User: The target is the spore coat protein U domain-containing protein from Aeromonas.

Target sequence: MQILLLGAGPHHDIAVSGNLITIGGLTVDCQAEQRQEQTTISLYQTGAGISTSGPGAFVATVVIPPQQWPAASEQSNEDKPVALEPLPLNPDTVTLTLWPK

Starting nanobody: QWQLVESGGGLVQAGGSLRLSCTASGFILENYATGWYRQTAGNEREWVAFILPFGVIKYADSVEGRFTISRDNAKNTVYLQMNSLKPEDTAVYYCAAYRPSGSIEGNKKYWGQGTPVTVSS

Structure prediction before any mutation:
Amino acid sequence: MQILLLGAGPHHDIAVSGNLITIGGLTVDCQAEQRQEQTTISLYQTGAGISTSGPGAFVATVVIPPQQWPAASEQSNEDKPVALEPLPLNPDTVTLTLWPK
Amino acid sequence: QWQLVESGGGLVQAGGSLRLSCTASGFILENYATGWYRQTAGNEREWVAFILPFGVIKYADSVEGRFTISRDNAKNTVYLQMNSLKPEDTAVYYCAAYRPSGSIEGNKKYWGQGTPVTVSS
């Protein structure tokens, strides 16, 4: 996962495991959040903790690339149906930006 | 050698507009998260606007709706269009570029020398 620290800090503590990002007890599953178009997830500091909805100070911004699909030749097989699932998300294509507190 | 060079600062009346420019030499801005900080006397630098990887743009709440950040990759230049300026926007404005990394320790940061902006009432 590509990590970007803005400013001198301090920044929120994070845990990254594959496509999972955990900040303040909130876990973002980047594979589950991936869509056909680029997806941006913003995390905010609220009075109740870290949330995916504002208002509040920015904590983190997660940019997830669009879903990718098997090539047309791999999808076209006259004797069996094409799998209707996107390719697995490579976590190294995800950018995690941490905003200063 | 590489550098970031800011320009476009100056004195302007409240309600007026300025456009800041920051041109990089020695590296390609498109490969970096790029944006602007500002600093008032006696205070720490605060972020103003950033273009994050993949073209995601974020603004500080105090400037959203008034400032517009953009990048011209052919000119290797990032701009900050500042409209409806207030005396509170008076600061030294710094251009910054950040390279993402697979580790926190690998994050690299570059700064300009700053361009002063004064907004008179």

Advisor: All structures and outcomes here are computed predictions, untested by experiment.

User: Numbering each chain sequentially, the first step makes the nanobody swaps F54G and Y98H. What happens?

Advisor: Phe54 in CDR2 contacts target Val63 and hydrogen-bonds through its backbone to target Gln38, while Tyr98 in CDR3 lies against target Leu4 and Leu6. The pair is predicted to improve binding greatly, and this design becomes the reference for further swaps. Gly54 keeps the backbone bond, and His98 only grazes target Leu4 and Leu5. These lighter contacts do not explain the gain.

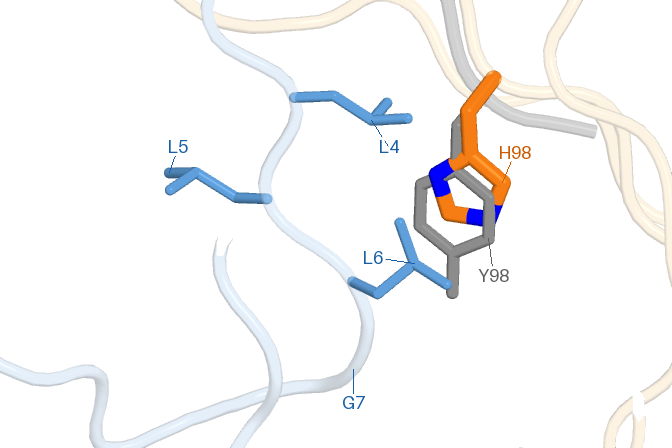
Y98H beside target Leu4 to Gly7, with the old side chain gray, the new one orange and target residues blue. Only one of the repeated predictions is pictured each time, with dashes for its possible hydrogen bonds; only those that persist from model to model count as bonds in the text.

User: What about G54K, V56G and N107R?

Advisor: Gly54 bonds to target Gln38, Val56 rests on target Thr40 and Val63, and Asn107 in CDR3 skims target Ile3 to Leu5. The variant is far inferior by the score, so the reference stays. No reliable binding arrangement emerges, leaving the cause unclear.

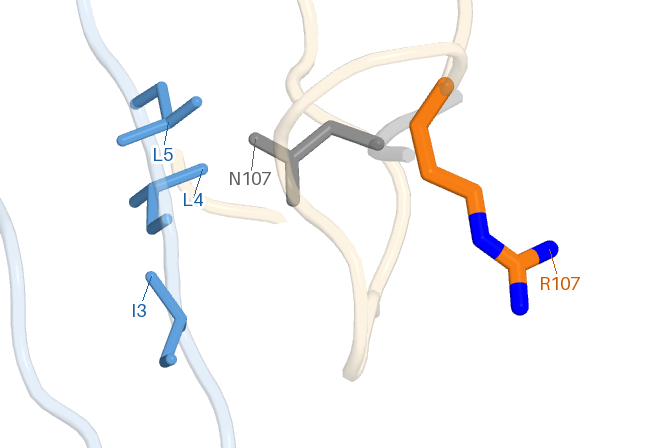
N107R overlaid on the reference pose, near target Ile3, Leu4 and Leu5.

User: And F50H with V56A?

Advisor: In CDR2, Phe50 meets target Leu6, and Val56 meets target Thr40 and Val63. This is expected to be a much weaker binder and is dropped. Its placement is uncertain, but both swaps remove hydrophobic surface, which may matter here.

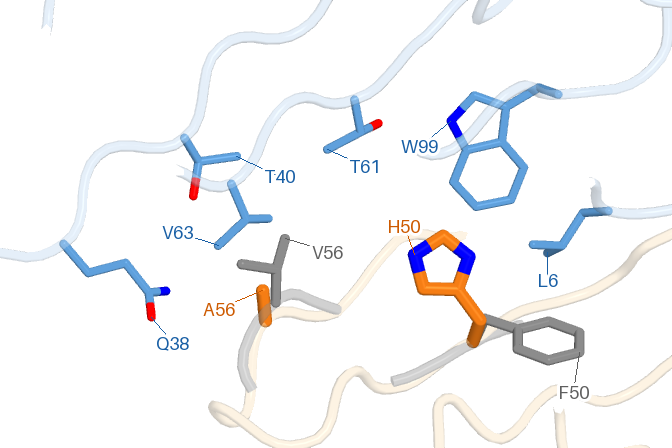
F50H and V56A overlaid on the reference pose, near target Leu6, Thr40 and Val63.

User: How do S101G and G102Y fare?

Advisor: In CDR3, Ser101 pairs backbone to backbone with target Ile3, and Gly102 brushes target Met1 and Gln2. Predicted binding is about unchanged, and neither swap is kept. Gly101 preserves the bond, which needs no side chain. Tyr102 leans on target Gln2 and binder Asn107 settles against target Leu5, without net benefit.

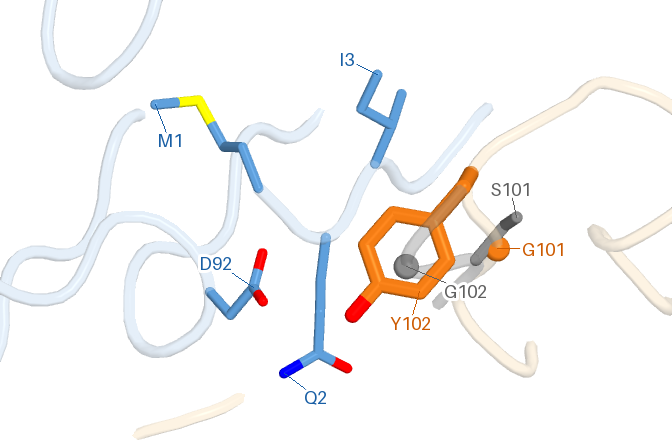
G102Y and S101G with target Met1, Gln2, Ile3 and Asp92.

User: The next step combines L52S, V56Y and G102W.

Advisor: Leu52 in CDR2 nestles against target Thr61, Thr97 and Trp99. Val56 covers target Thr40 and Val63, and Gly102 just reaches target Met1 and Gln2. The swaps are expected to reduce affinity sharply and are discarded. There is no dependable pose, though serine may leave a gap where leucine fits, or the new rings may crowd the interface.

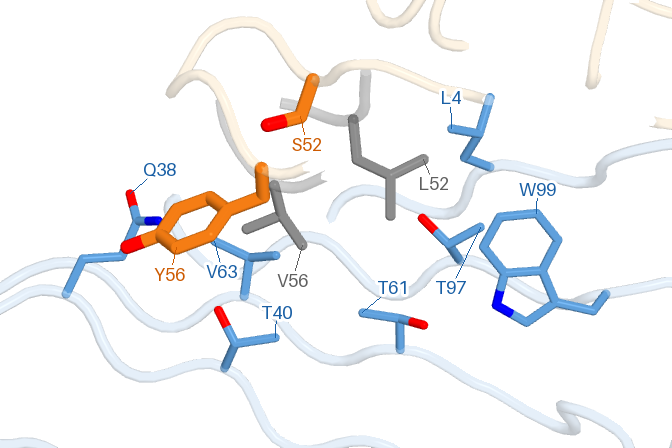
V56Y and L52S overlaid on the reference pose, near target Thr40, Thr61, Val63 and Trp99.

User: What do R99K, P100Y and G102Y do?

Advisor: In CDR3, Arg99 has no steady partner, Pro100 touches target Leu4, and Gly102 brushes target Met1 and Gln2. Far superior by the score, this design becomes the reference. Tyr100 spreads across target Gln2, Ile3, Leu4 and Thr95 and hydrogen-bonds to target Thr97. Tyr102 contacts target Met1, Gln2 and Asp92, while Lys99 grazes target Leu4. Binder Trp47 gains target Leu6, and binder Ala33 loses target Leu4.

Tyrosine's broad ring and hydroxyl plausibly suit these partly polar strands. Since G102Y brings no gain alongside S101G, Tyr100 is the likeliest contributor, but its effect is not isolated.

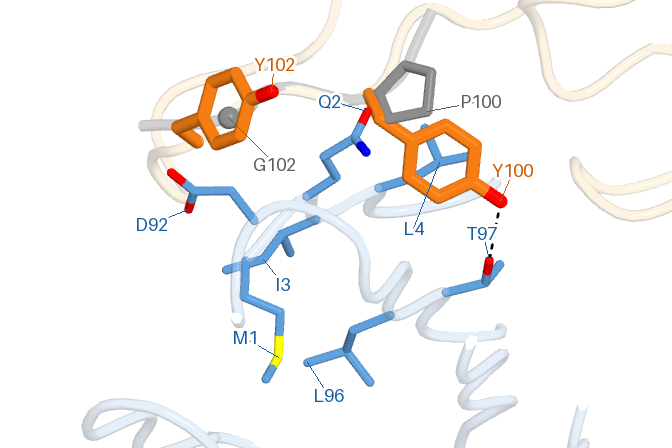
P100Y and G102Y with target Met1 to Leu4, Asp92 and Thr97.

User: What follows from Y102L and N107V?

Advisor: Tyr102 covers target Met1, Gln2 and Asp92. Asn107 now hydrogen-bonds to the target backbone at Ile3 and Leu5 and touches Leu4 between them. The pair is predicted to impair binding and is not kept. Leu102 loses target Met1, and Val107 retains only target Leu4. Valine's side chain cannot hydrogen-bond, which probably contributes.

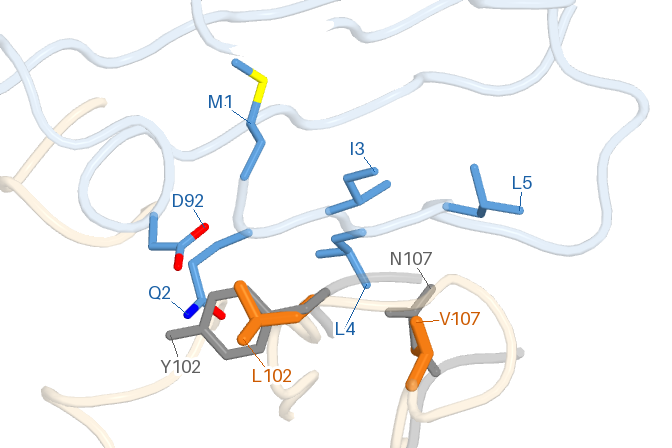
Y102L and N107V with target Met1 to Leu5 and Asp92.

User: And Y100A with K109D?

Advisor: Tyr100 spans target Gln2 to Leu4, Thr95 and Thr97, while Lys109 in CDR3 bonds to the backbone of target Gly7. A much weaker binder is expected, so the reference holds. Ala100 reaches only target Leu4, and Asp109 has no stable contact. Binder Trp47, Lys58 and His98 also lose contacts, although Ala33 regains one. Losing both the ring and the lysine's bond is a plausible cause.

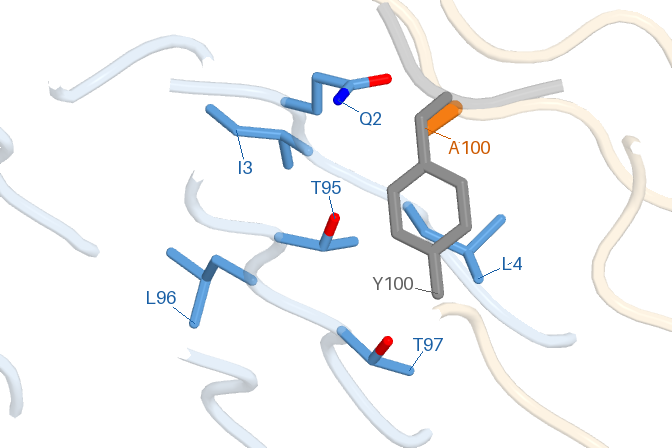
Y100A with target Gln2 to Leu4 and Thr95 to Thr97.

User: How about F50M and K109Q?

Advisor: Phe50 sits against target Leu6, and Lys109 bonds to neighboring target Gly7. The result is inferior by the score and is set aside. Met50 keeps target Leu6 and adds target Trp99, but Gln109 only skims target Gly7. In the binder framework, Tyr37 loses its bond and contact with that glycine, and Trp47 loses target Leu6. This suggests a looser hold on the target loop.

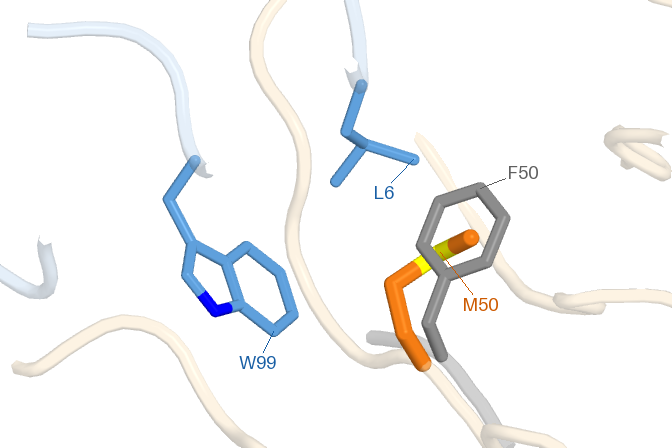
F50M with target Leu6 and Trp99.

User: What if the swaps are S101D and S103T?

Advisor: Ser101 shares a backbone bond with target Ile3, which Ser103 lightly touches. These swaps are expected to reduce affinity, so both serines stay. Asp101 keeps the bond, and Thr103 makes no lasting contact. Binder Tyr100 gains packing against target Thr97, but binder Lys109 loses its bond to target Gly7, perhaps reflecting an unfavorable shift in CDR3.

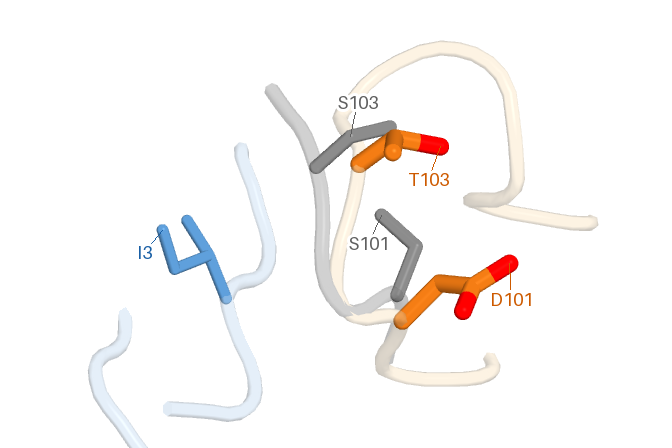
S101D and S103T with target Ile3.

User: The next step is V56L, S101K and Y102R.

Advisor: Val56 contacts target Thr40 and Val63, Ser101 pairs with target Ile3, and Tyr102 covers target Met1, Gln2 and Asp92. The set is predicted to impair binding severely and is dropped. Lys101 retains the backbone bond, but Leu56 keeps only target Thr40 and Arg102 only target Asp92. Binder Lys58 and Lys109 lose target Thr61 and Gly7, respectively. Any new charge attraction apparently fails to offset these losses.

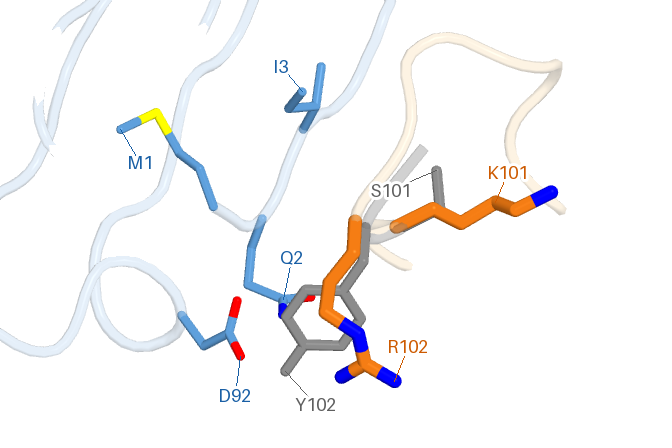
Y102R and S101K with target Met1, Gln2, Ile3 and Asp92.

User: What comes of F50Y, G54N and Y100W?

Advisor: Phe50 touches target Leu6, Gly54 bonds to target Gln38, and Tyr100 bridges the target strands carrying Leu4 and Thr97. By the score the variant is far inferior, and the reference stands. It cannot be placed reliably. Every swap adds bulk, so crowding is one possibility.

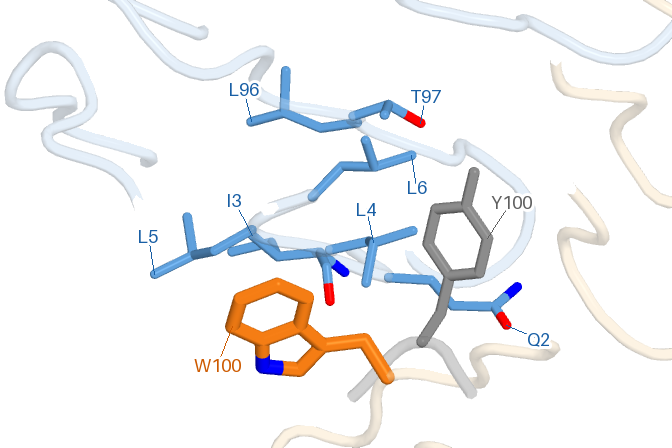
Y100W overlaid on the reference pose, near target Gln2 to Leu6, Leu96 and Thr97.

User: And G54D with I104N?

Advisor: Gly54 has its backbone bond to target Gln38, and Ile104 in CDR3 rests on target Ile3. The pair is expected to reduce affinity greatly and is not adopted. Asp54 trades its bond for one to target Thr95 and touches target Val63, while Asn104 stays on target Ile3. Binder Val56 loses target Val63, and binder Lys58 loses target Thr61. A side chain at 54 may displace CDR2, and asparagine may match the nonpolar isoleucine poorly.

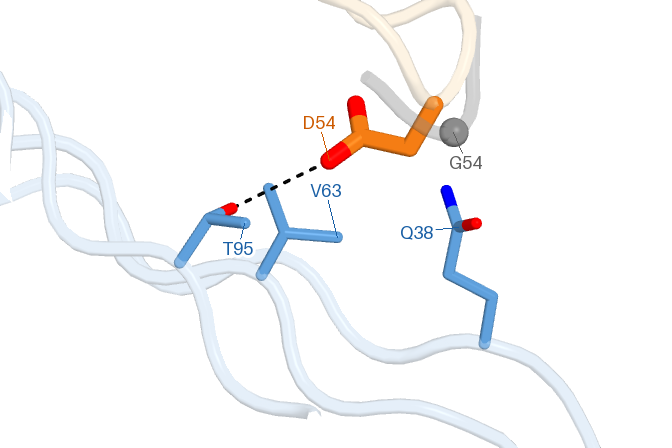
G54D with target Gln38, Val63 and Thr95.

User: How do F50I, Y102H and I104V compare?

Advisor: Phe50 meets target Leu6, Tyr102 meets target Met1, Gln2 and Asp92, and Ile104 meets target Ile3. This is expected to be a far weaker binder, leaving the reference unchanged. The smaller side chains might fill the interface less well, but no trustworthy pose is available to show it.

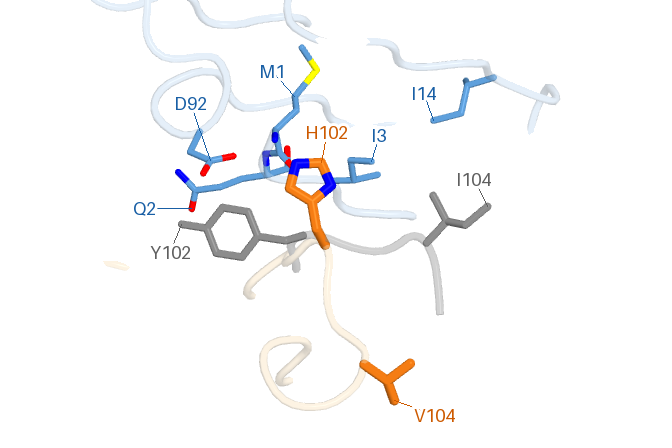
Y102H and I104V overlaid on the reference pose, near target Met1 to Ile3, Ile14 and Asp92.

User: What about K58Y, Y100M and Y102H?

Advisor: Lys58 in CDR2 hydrogen-bonds to target Ser42 and lies along target Phe58, Thr61 and Trp99. The two tyrosines cover target Met1 to Leu4, Asp92, Thr95 and Thr97. Together the swaps are predicted to impair binding heavily, and none is kept. The modelled arrangement is uncertain, possibly because three well-connected side chains change at once.

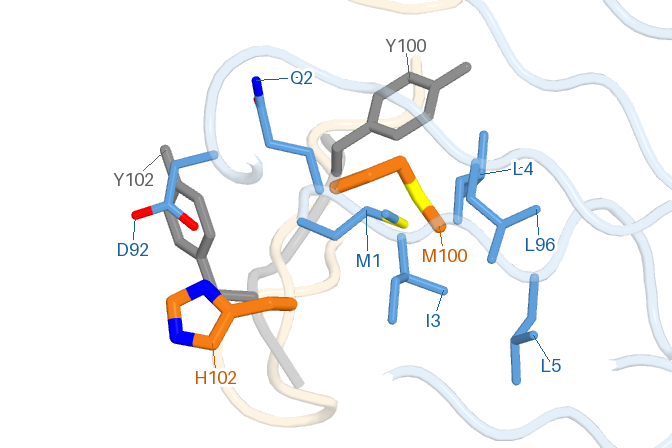
Y100M and Y102H overlaid on the reference pose, near target Met1 to Leu5, Asp92 and Leu96.

User: And G54A with K58N?

Advisor: Gly54 bonds to target Gln38, and Lys58 engages target Ser42, Phe58, Thr61 and Trp99. This design is far inferior by the score and is dropped. Ala54 touches target Val63, which binder Val56 loses. Asn58 keeps only target Phe58 and Trp99, and binder Phe50 also reaches that tryptophan. The hydrogen bonds to target Gln38 and Ser42 both vanish, a likely part of the cost.

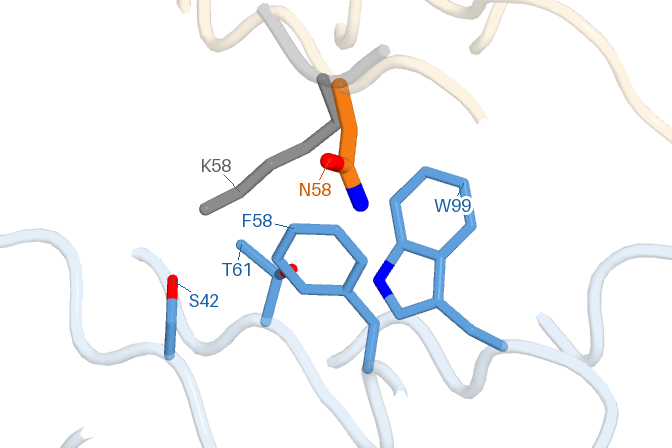
K58N with target Ser42, Phe58, Thr61 and Trp99.

User: Which design is best overall, and what does this target want?

Advisor: The best carries F54G, Y98H, R99K, P100Y and G102Y. Its interface is confidently modelled, and it is expected to be a much stronger binder than the start.

Final sequence: QWQLVESGGGLVQAGGSLRLSCTASGFILENYATGWYRQTAGNEREWVAFILPGGVIKYADSVEGRFTISRDNAKNTVYLQMNSLKPEDTAVYYCAAHKYSYSIEGNKKYWGQGTPVTVSS

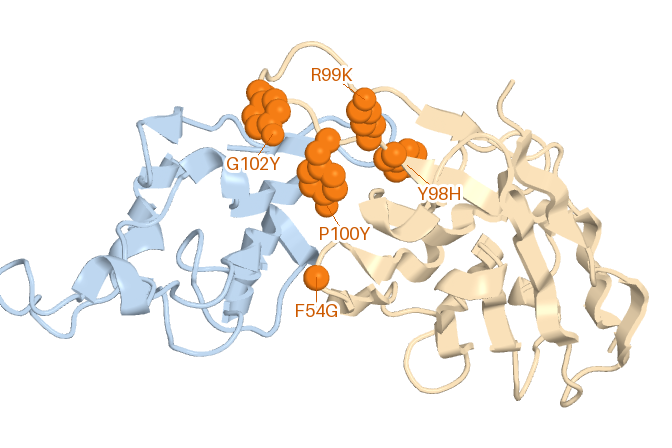
The whole final complex, with the target pale blue, the binder pale orange and side chains that differ from the start as orange spheres.

The predictions favor a CDR3 that follows the target's first seven residues. That means tyrosines at binder positions 100 and 102 for broad contact, a backbone bond from Ser101, and nonpolar Ile104 against target Ile3. Binder Asn107, Lys109 and Tyr37 supply hydrogen bonds to the target backbone, while His98 sits on target Leu4 and Leu6.

In CDR2, they favor glycine at 54, hydrophobic Phe50, Leu52 and Val56, and Lys58, which bonds to target Ser42 and joins framework Trp47 against target Phe58 and Trp99.

They disfavor adding a side chain at 54, resizing the hydrophobic CDR2 residues, replacing either of those CDR3 tyrosines, or giving up the hydrogen bonds at 58, 107 and 109. Because every step combines swaps, these preferences for individual positions remain inferences.